A binder for this site on the type IV pili methyl-accepting chemotaxis transducer N-terminal domain-containing protein of Thiolapillus sp. faces a chemically mixed surface. Arginines and lysines, neutral amides, and nonpolar side chains including a tryptophan lie close together on the target's helices.

Target sequence: MAKSANNKTGDIVNLAGRQRMLSQRMAALYMLKAWKLDDPKFREKLTGAMDEFSAAQKTLEASPLSSDEIQALLARVKKSFAWFEMMGRSSSNRVIPNLINKSANSIQADMDKATALYAHANK

Starting design, an 83-residue minibinder: DNEIYKRLAKLWRFLFNLMREFIEGGKFKSERGLRFIVELFDLLEENEEVIKNEDDLLDLEKALKKKVEKYEDKDDDDDDDDD

This is the structural model for those sequences.
């Protein structure tokens, strides 16, 4: 019987890397929601993406692999994501594309840096 | 795979920018444009969960490019664009 080997470092690197993709996916979903599509599917998909991002953020914050430098990046991401989440729950359909763009790109940049730090720290 | 997620992020960003262009050019231009955007979204979402390697990603990129080319080649089954 073969046991699957878990690489906790690889799992964390992949999780951090996925946050970069999720930040851009959430931005796209905001735009679809704001385009006033008569399809509750996009609001549901946005909520699901935010839940996934939040769960992963908590996992990364709790990881012993998260150095002080990584924790500082995660704290910045948490603030940007809290804003994103507040806008996503707003009943206003007014979306300012430039603000959504800046928020998603800031999260992606911070998560890209964190991902690189996770990968290098575990040589 | 870190590299796969990086490229997927670029594809999602491409979709975001395309929507920005549609909105910036006017509010709603046509149902055709809207359906095209939704088709791209569905293609990205369906493939994101099953991509395992570079070949899967290249297939997705080809499929996206083909849909864009098809949209750009058709010029006018738009509802009410001729007013």
């Amino acid at each position: 019987m073969a046991k699957s080997a878990n690489n906790k470092t690889g799992d964390i690197v992949n999780l951090a890397g996925r946050q970069r993709m999720l930040s851009q996916r959430m931005a796209a979903l905001y735009m679809l929601k704001a385009w006033k599509l008569d399809d509750p599917k996009f609001r549901e998909k946005l909520t699901g993406a935010m839940d996934e991002f939040s769960a992963a953020q908590k996992t990364l914050e709790a990881s012993p692999l998260s150095s002080d430098e990584i924790q500082a990046l995660l704290a910045r991401v948490k603030k940007s994501f809290a804003w994103f989440e507040m806008m996503g729950r707003s009943s206003s359909n007014r979306v300012i594309p430039n603000l959504i763009n800046k928020s998603a790109n800031s999260i992606q940049a911070d998560m890209d840096k964190a991902t690189a730090l996770y990968a290098h720290a575990n040589k | 795979d870190n590299e796969i997620y990086k490229r997927l992020a670029k594809l999602w960003r491409f979709l975001f920018n395309l929507m920005r262009e549609f909105i910036e050019g006017g509010k709603f231009k046509s149902e055709r444009g809207l359906r095209f955007i939704v088709e791209l979204f569905d293609l990205l979402e369906e493939n994101e969960e099953v991509i395992k390697n570079e070949d899967d990603l290249l297939d997705l990129e080809k499929a996206l490019k083909k849909k864009v080319e098809k949209y750009e080649d058709k010029d006018d089954d738009d509802d009410d664009d001729d007013d």

The binder meets the site with two helices and their connecting loop. All structures, and all verdicts on whether a substitution strengthens, weakens or maintains binding, come from computation rather than measurement. Each mutant is built on and compared with the best design so far, and its substitutions are kept only where stated.

V38T is predicted to be neutral. In the binder's second helix, Val38 only grazes target Leu37 and Phe42, and the similarly sized threonine still brushes Phe42, suggesting that little depends on this light contact.

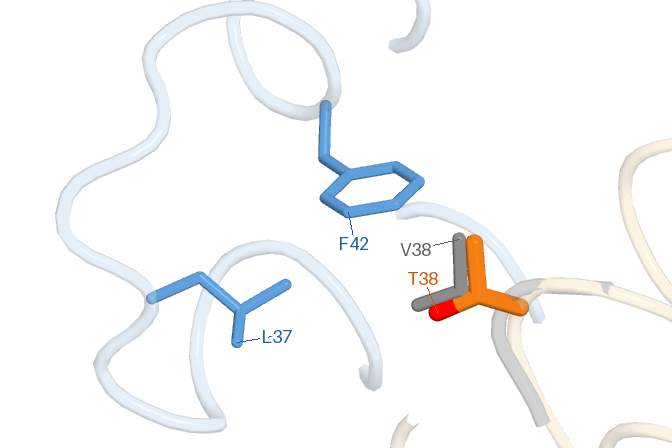
V38T beside target Leu37 and Phe42, with the old side chain gray, the new one orange and target residues blue. Here and below, any dashes link polar atoms that lie close in one sampled model; a bond that most other predictions lack is treated as absent in the text.

N2D/Y5S/W12V is a far poorer predicted binder. Along the first helix, Asn2 originally hydrogen-bonds to target Arg20, Tyr5 lies against target Asn14, Gly17, Arg18 and Met21, and Trp12 covers target Met21, Gln24, Arg25 and Ala28. The mutant cannot be placed reliably, so the loss of both aromatic rings is only a plausible cause.

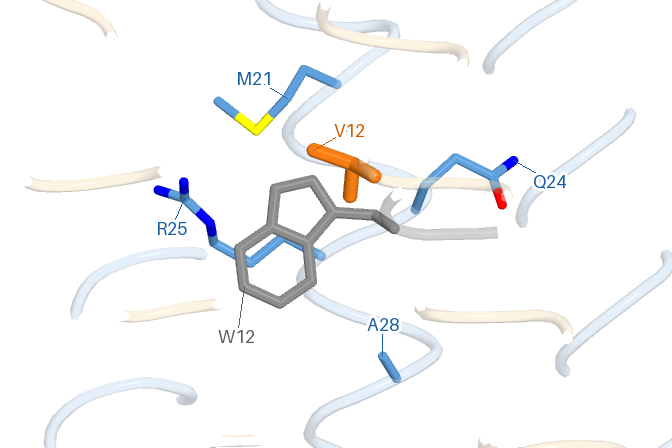
W12V with target Met21, Gln24, Arg25 and Ala28.

With F16T/F41W/E49Q, the modelled interaction gets much weaker. Phe16 in the first helix spans target Ala27, Met31 and Asn101, whereas threonine reaches only Ala27. On the second helix, Trp41 trades target Leu32 and Phe42 for Arg25 and Ala28, and Gln49 loses the salt bridge to target Arg18. Poorer nonpolar packing may contribute.

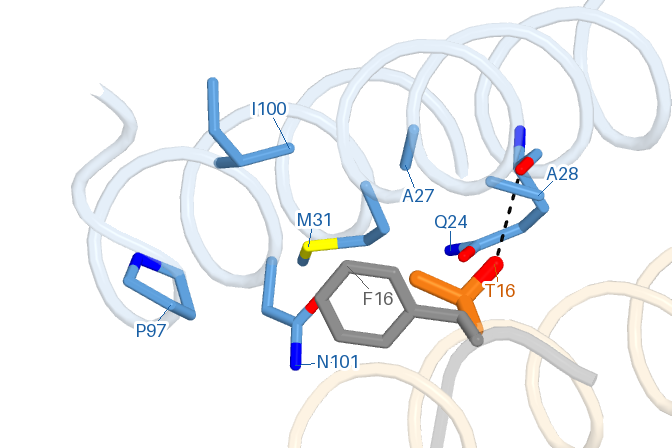
F16T amid target residues including Ala27, Met31 and Asn101.

R13Q/R20L/F22R probably reduces predicted binding. In the first helix, Gln13 keeps a hydrogen bond to target Asn105 but not Asn101, while Leu20 retains target Pro97 and adds Asn101. Binder positions 22 and 37 both lose contact with target Trp35, and uncovering that ring may be costly.

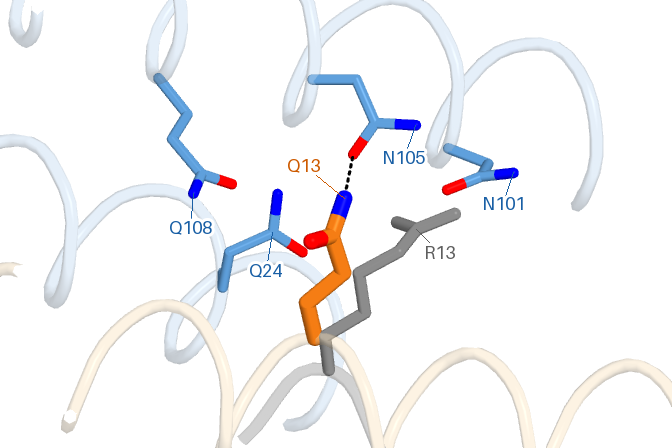
R13Q with target Gln24, Asn101, Asn105 and Gln108.

Y5H/L15A/M19F is computed to be strongly unfavorable. His5 hydrogen-bonds to target Asn14 but gives up Gly17 and Met21, and Ala15 loses a marginal contact with target Ala28. Phe19 keeps target Met31 and Leu32 without methionine's reach to Ala28 and Trp35. The first helix appears to fit less closely.

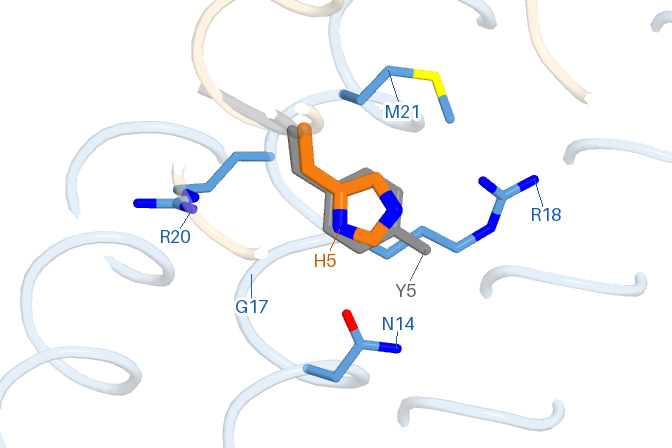
Y5H with target Asn14, Gly17, Arg18, Arg20 and Met21.

N2A/W12Y/F16K is a poorer predicted binder. Ala2 hydrogen-bonds through its backbone but lacks asparagine's side-chain bond to target Arg20. Tyr12 preserves tryptophan's contacts except target Ala28, and Lys16 exchanges packing against target Met31 for hydrogen bonds to Gln24, Asn101 and Asn105. Elsewhere, binder Phe41 loses target Phe42 and Lys45, and the losses seem to outweigh the new bonds.

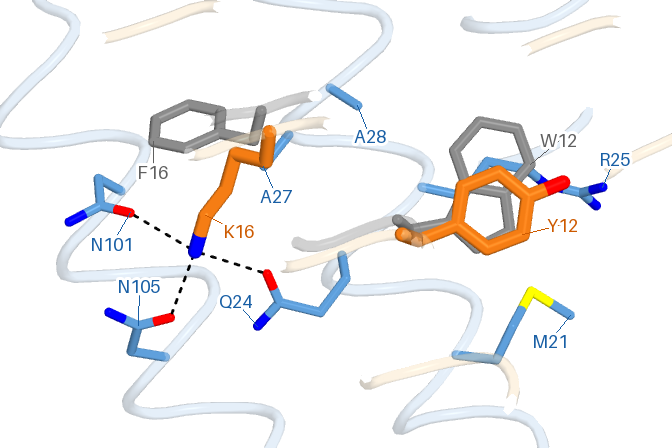
F16K and W12Y with target residues including Met21, Gln24, Asn101 and Asn105.

With W12Y/F16K/R20M, predicted binding is improved, and this mutant becomes the best design so far. Tyr12 again rests on target Met21, Gln24 and Arg25, and the Lys16 amine again donates hydrogen bonds to the target's amide cluster. Where binder Arg20 met only target Pro97, the flexible, nonpolar Met20 also reaches Met31, Asn98 and Asn101, perhaps replacing packing that Phe16 supplied. The contrast with the preceding mutant could reflect gaining Met20, keeping Asn2, or both.

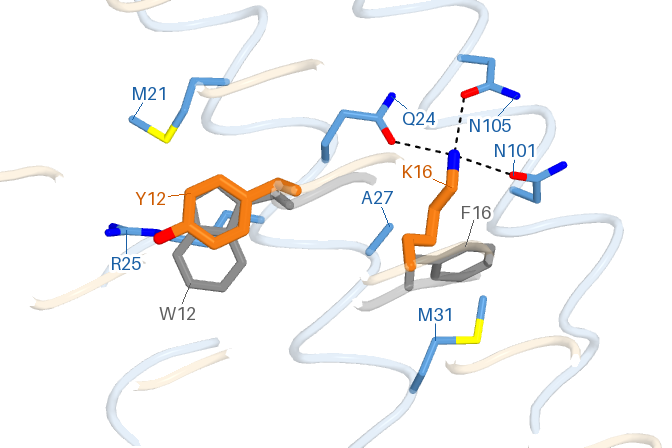
F16K and W12Y with target residues including Gln24, Met31, Asn101 and Asn105.

L34Y is predicted to be beneficial and is carried forward. Leu34, early in the second helix, contacts target Trp35 and Leu37. Tyrosine lies against target Trp35 and Lys36 and hydrogen-bonds to Asp39, so a ring with a polar tip seems to suit this boundary between nonpolar and charged surface. The gain comes although binder Glu48 loses its salt bridges to target Arg18 and Arg25.

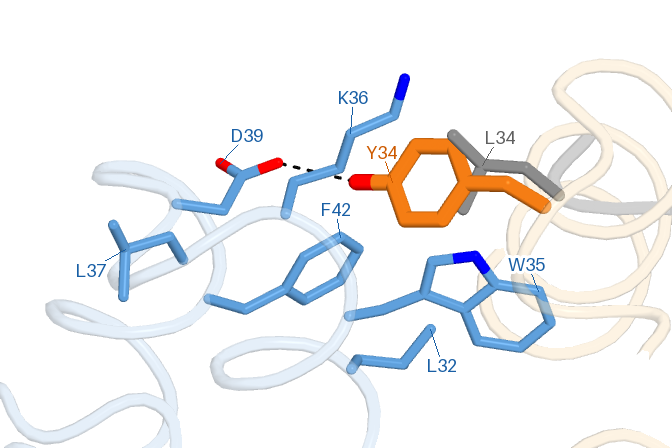
L34Y with target residues including Trp35, Lys36, Leu37 and Asp39.

Y5D/K16G/M20Y greatly reduces predicted binding. Asp5 retains target Arg18 but not Gly17 or Met21, and Gly16 forfeits lysine's hydrogen bonds to the target amides. Tyr20 keeps most of methionine's contacts, so the shortened side chains are the likelier causes, and glycine may also destabilize the helix.

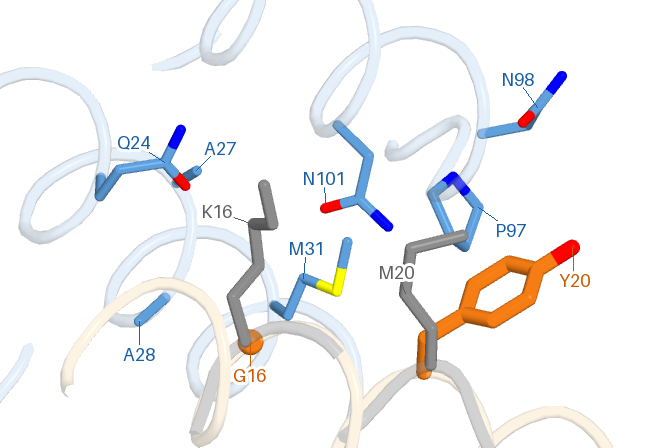
M20Y and K16G with target residues including Gln24, Met31, Pro97 and Asn101.

For A9R/F22L/F28L, the modelled interaction gets far weaker. Ala9 sits against target Arg20 and Met21; arginine there also reaches Gln108 but brings like charges together. Leu22 loses target Trp35, although Leu28 in the loop preserves its contacts with that residue. Binder Asn2 also loses its backbone hydrogen bonds. Repulsion and lost packing could both contribute.

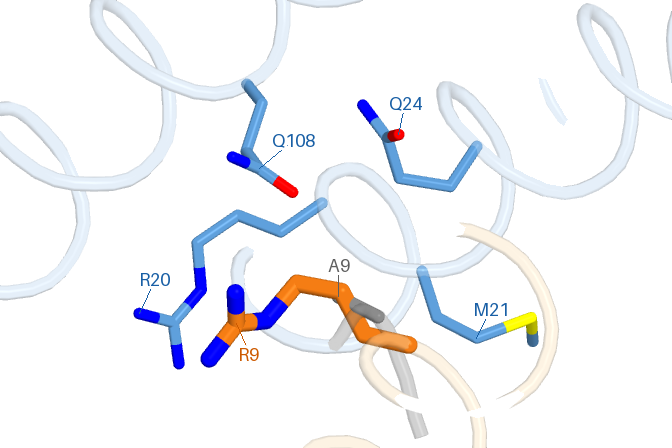
A9R with target Arg20, Met21, Gln24 and Gln108.

Y5F/I37V/F41V is predicted to be highly deleterious. Phe5 only skims the surface where tyrosine was seated, Val37 loses target Leu32, and Val41 cannot replace phenylalanine against target Leu29, Leu32 and Phe42. The binder shifts as a whole, so the change at position 5 need not result from the missing hydroxyl.

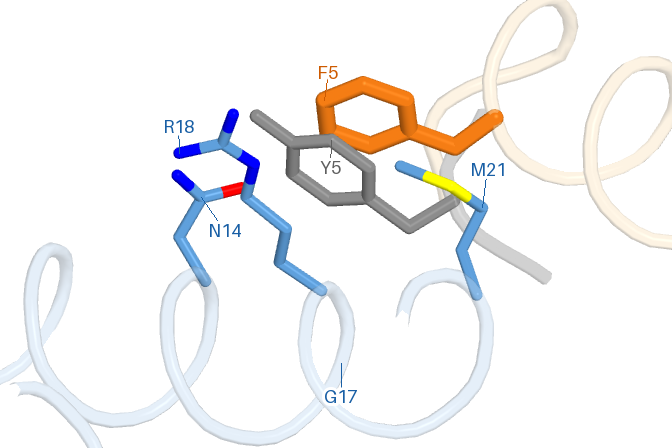
Y5F with target Asn14, Gly17, Arg18 and Met21.

D1S/M19L/E49K is a better predicted binder and becomes the best design so far. Leu19 keeps methionine's contacts with target Ala28, Met31 and Leu32 and adds Trp35. Position 1 remains at the fringe of target Asn14, position 49 has no stable partner before or after, and binder Tyr34 loses its bond to target Asp39. A snugger nonpolar fit by leucine is plausible, but its effect is not isolated.

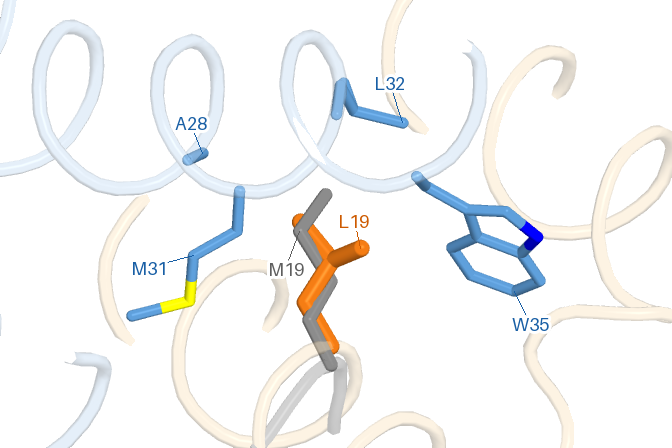
M19L with target Ala28, Met31, Leu32 and Trp35.

K6R/Y12S/D42F is computed to be very unfavorable. Arg6 replaces lysine's packing against target Arg20 with a close approach of positive charges. Ser12 retains only target Gln24, losing Met21 and the hydrogen bond to Arg25, while Phe42 in the binder's second helix removes the salt bridge to target Lys41. Any of these could be costly.

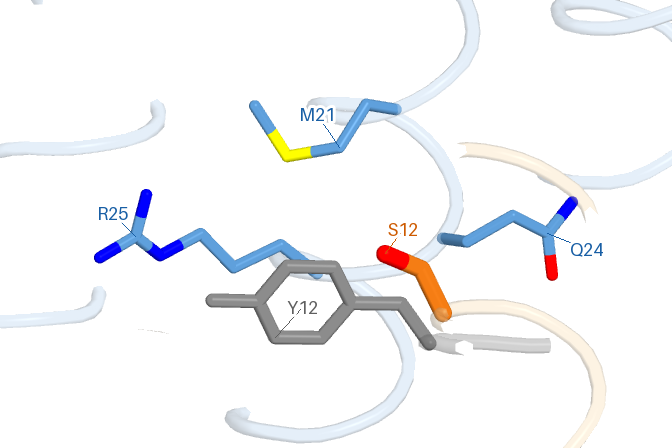
Y12S with target Met21, Gln24 and Arg25.

V38T, repeated on the newer design, leaves predicted binding essentially unchanged. Valine and threonine both rest against target Phe42, consistent with shape mattering more than polarity here.

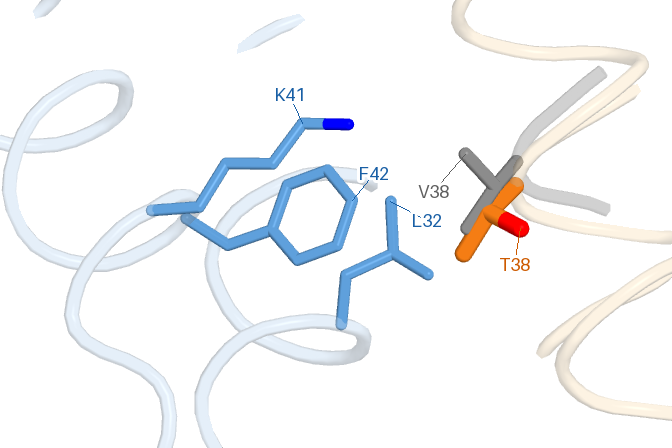
V38T with target Leu32, Lys41 and Phe42.

K29L is predicted to be deleterious. Lys29 in the binder's loop has no lasting target contact, whereas leucine reaches target Trp35. However, binder Phe41 loses target Lys45, and binder Glu45 loses its salt bridge to target Arg25. The added contact may come at the expense of the second helix's seating.

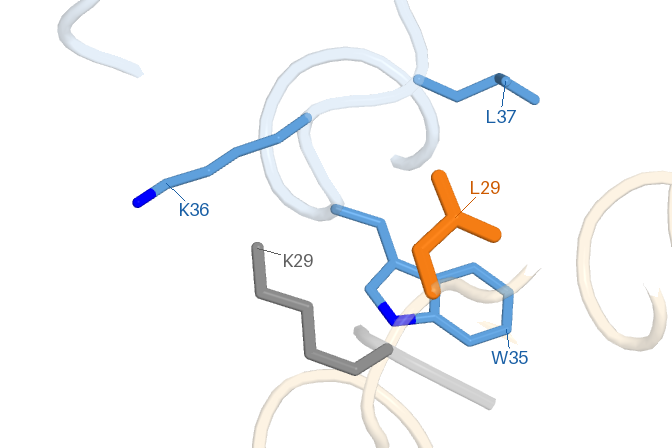
K29L with target Trp35, Lys36 and Leu37.

With L8M/I23V/K27E, the modelled interaction stays about the same. Met8, like leucine, contacts target Met21, position 23 switches from target Met31 to Trp35, and Glu27 drops a faint contact with that tryptophan. Binder Phe22 and Tyr34 also lose it, and binder Asp42 loses its salt bridge. The contacts do not explain why this is tolerated.

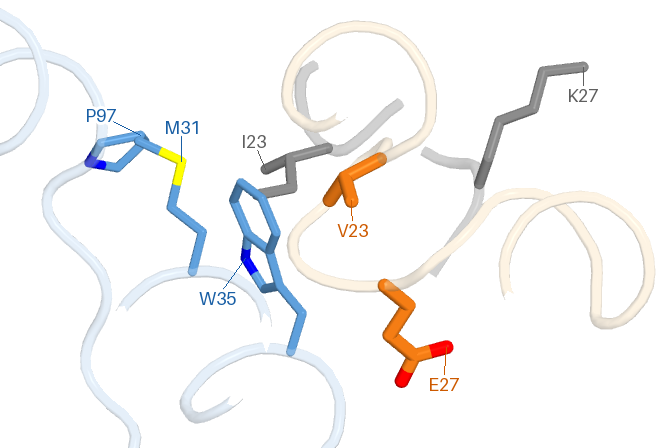
I23V and K27E with target Met31, Trp35 and Pro97.

I37T is computed to be neutral. Both side chains at this second-helix position only graze target Leu32 and Trp35, so there is probably little packing to lose.

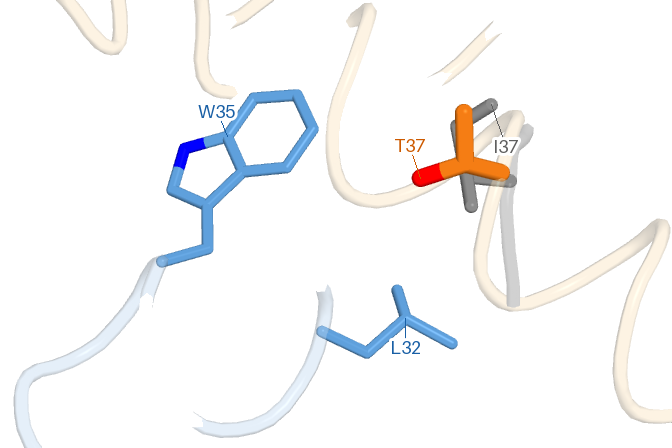
I37T with target Leu32 and Trp35.

The overall best design carries D1S/W12Y/F16K/M19L/R20M/L34Y/E49K. It is a far better predicted binder than the starting design, and its interface is modelled with confidence.

Final sequence: SNEIYKRLAKLYRFLKNLLMEFIEGGKFKSERGYRFIVELFDLLEENEKVIKNEDDLLDLEKALKKKVEKYEDKDDDDDDDDD

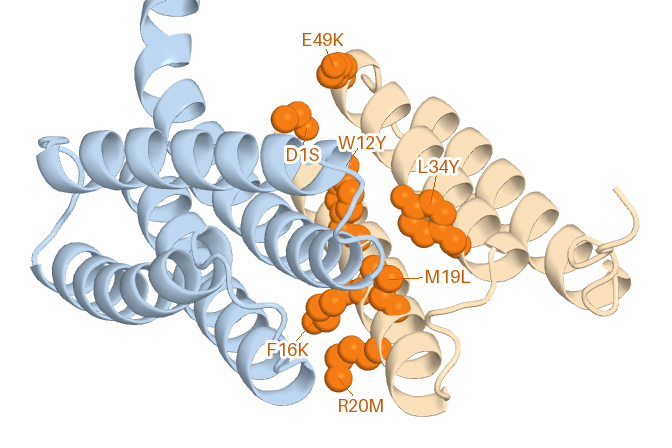
The final complex, with the target pale blue, the binder pale orange and side chains that differ from the start as orange spheres.

The predictions favor a first helix that follows the target's changing chemistry. Binder Asn2 hydrogen-bonds to target Arg20, and Tyr5 and Tyr12 lay rings around target Met21 and its neighboring arginines. Lys16 donates hydrogen bonds to target Gln24, Asn101 and Asn105, and is favored in combination with Tyr12 and Met20. Nonpolar Leu19, Met20 and Phe22 together cover target Met31, Leu32, Trp35 and Pro97. On the second helix, the predictions favor Tyr34 beside target Trp35, the only gain traced to a single substitution, and Phe41 against target Leu29, Leu32 and Phe42. Acidic Asp42 and Glu45 are retained opposite target Lys41, Arg25 and Lys45, while binder positions 37 and 38 tolerate threonine.

Leucine at binder position 29 is disfavored on its own. The other cautions come from combined substitutions and are less certain individually: small side chains at binder positions 5, 12, 16 or 41, arginine at 6 or 9 beside target Arg20, and bulkier replacements at 19 or 41.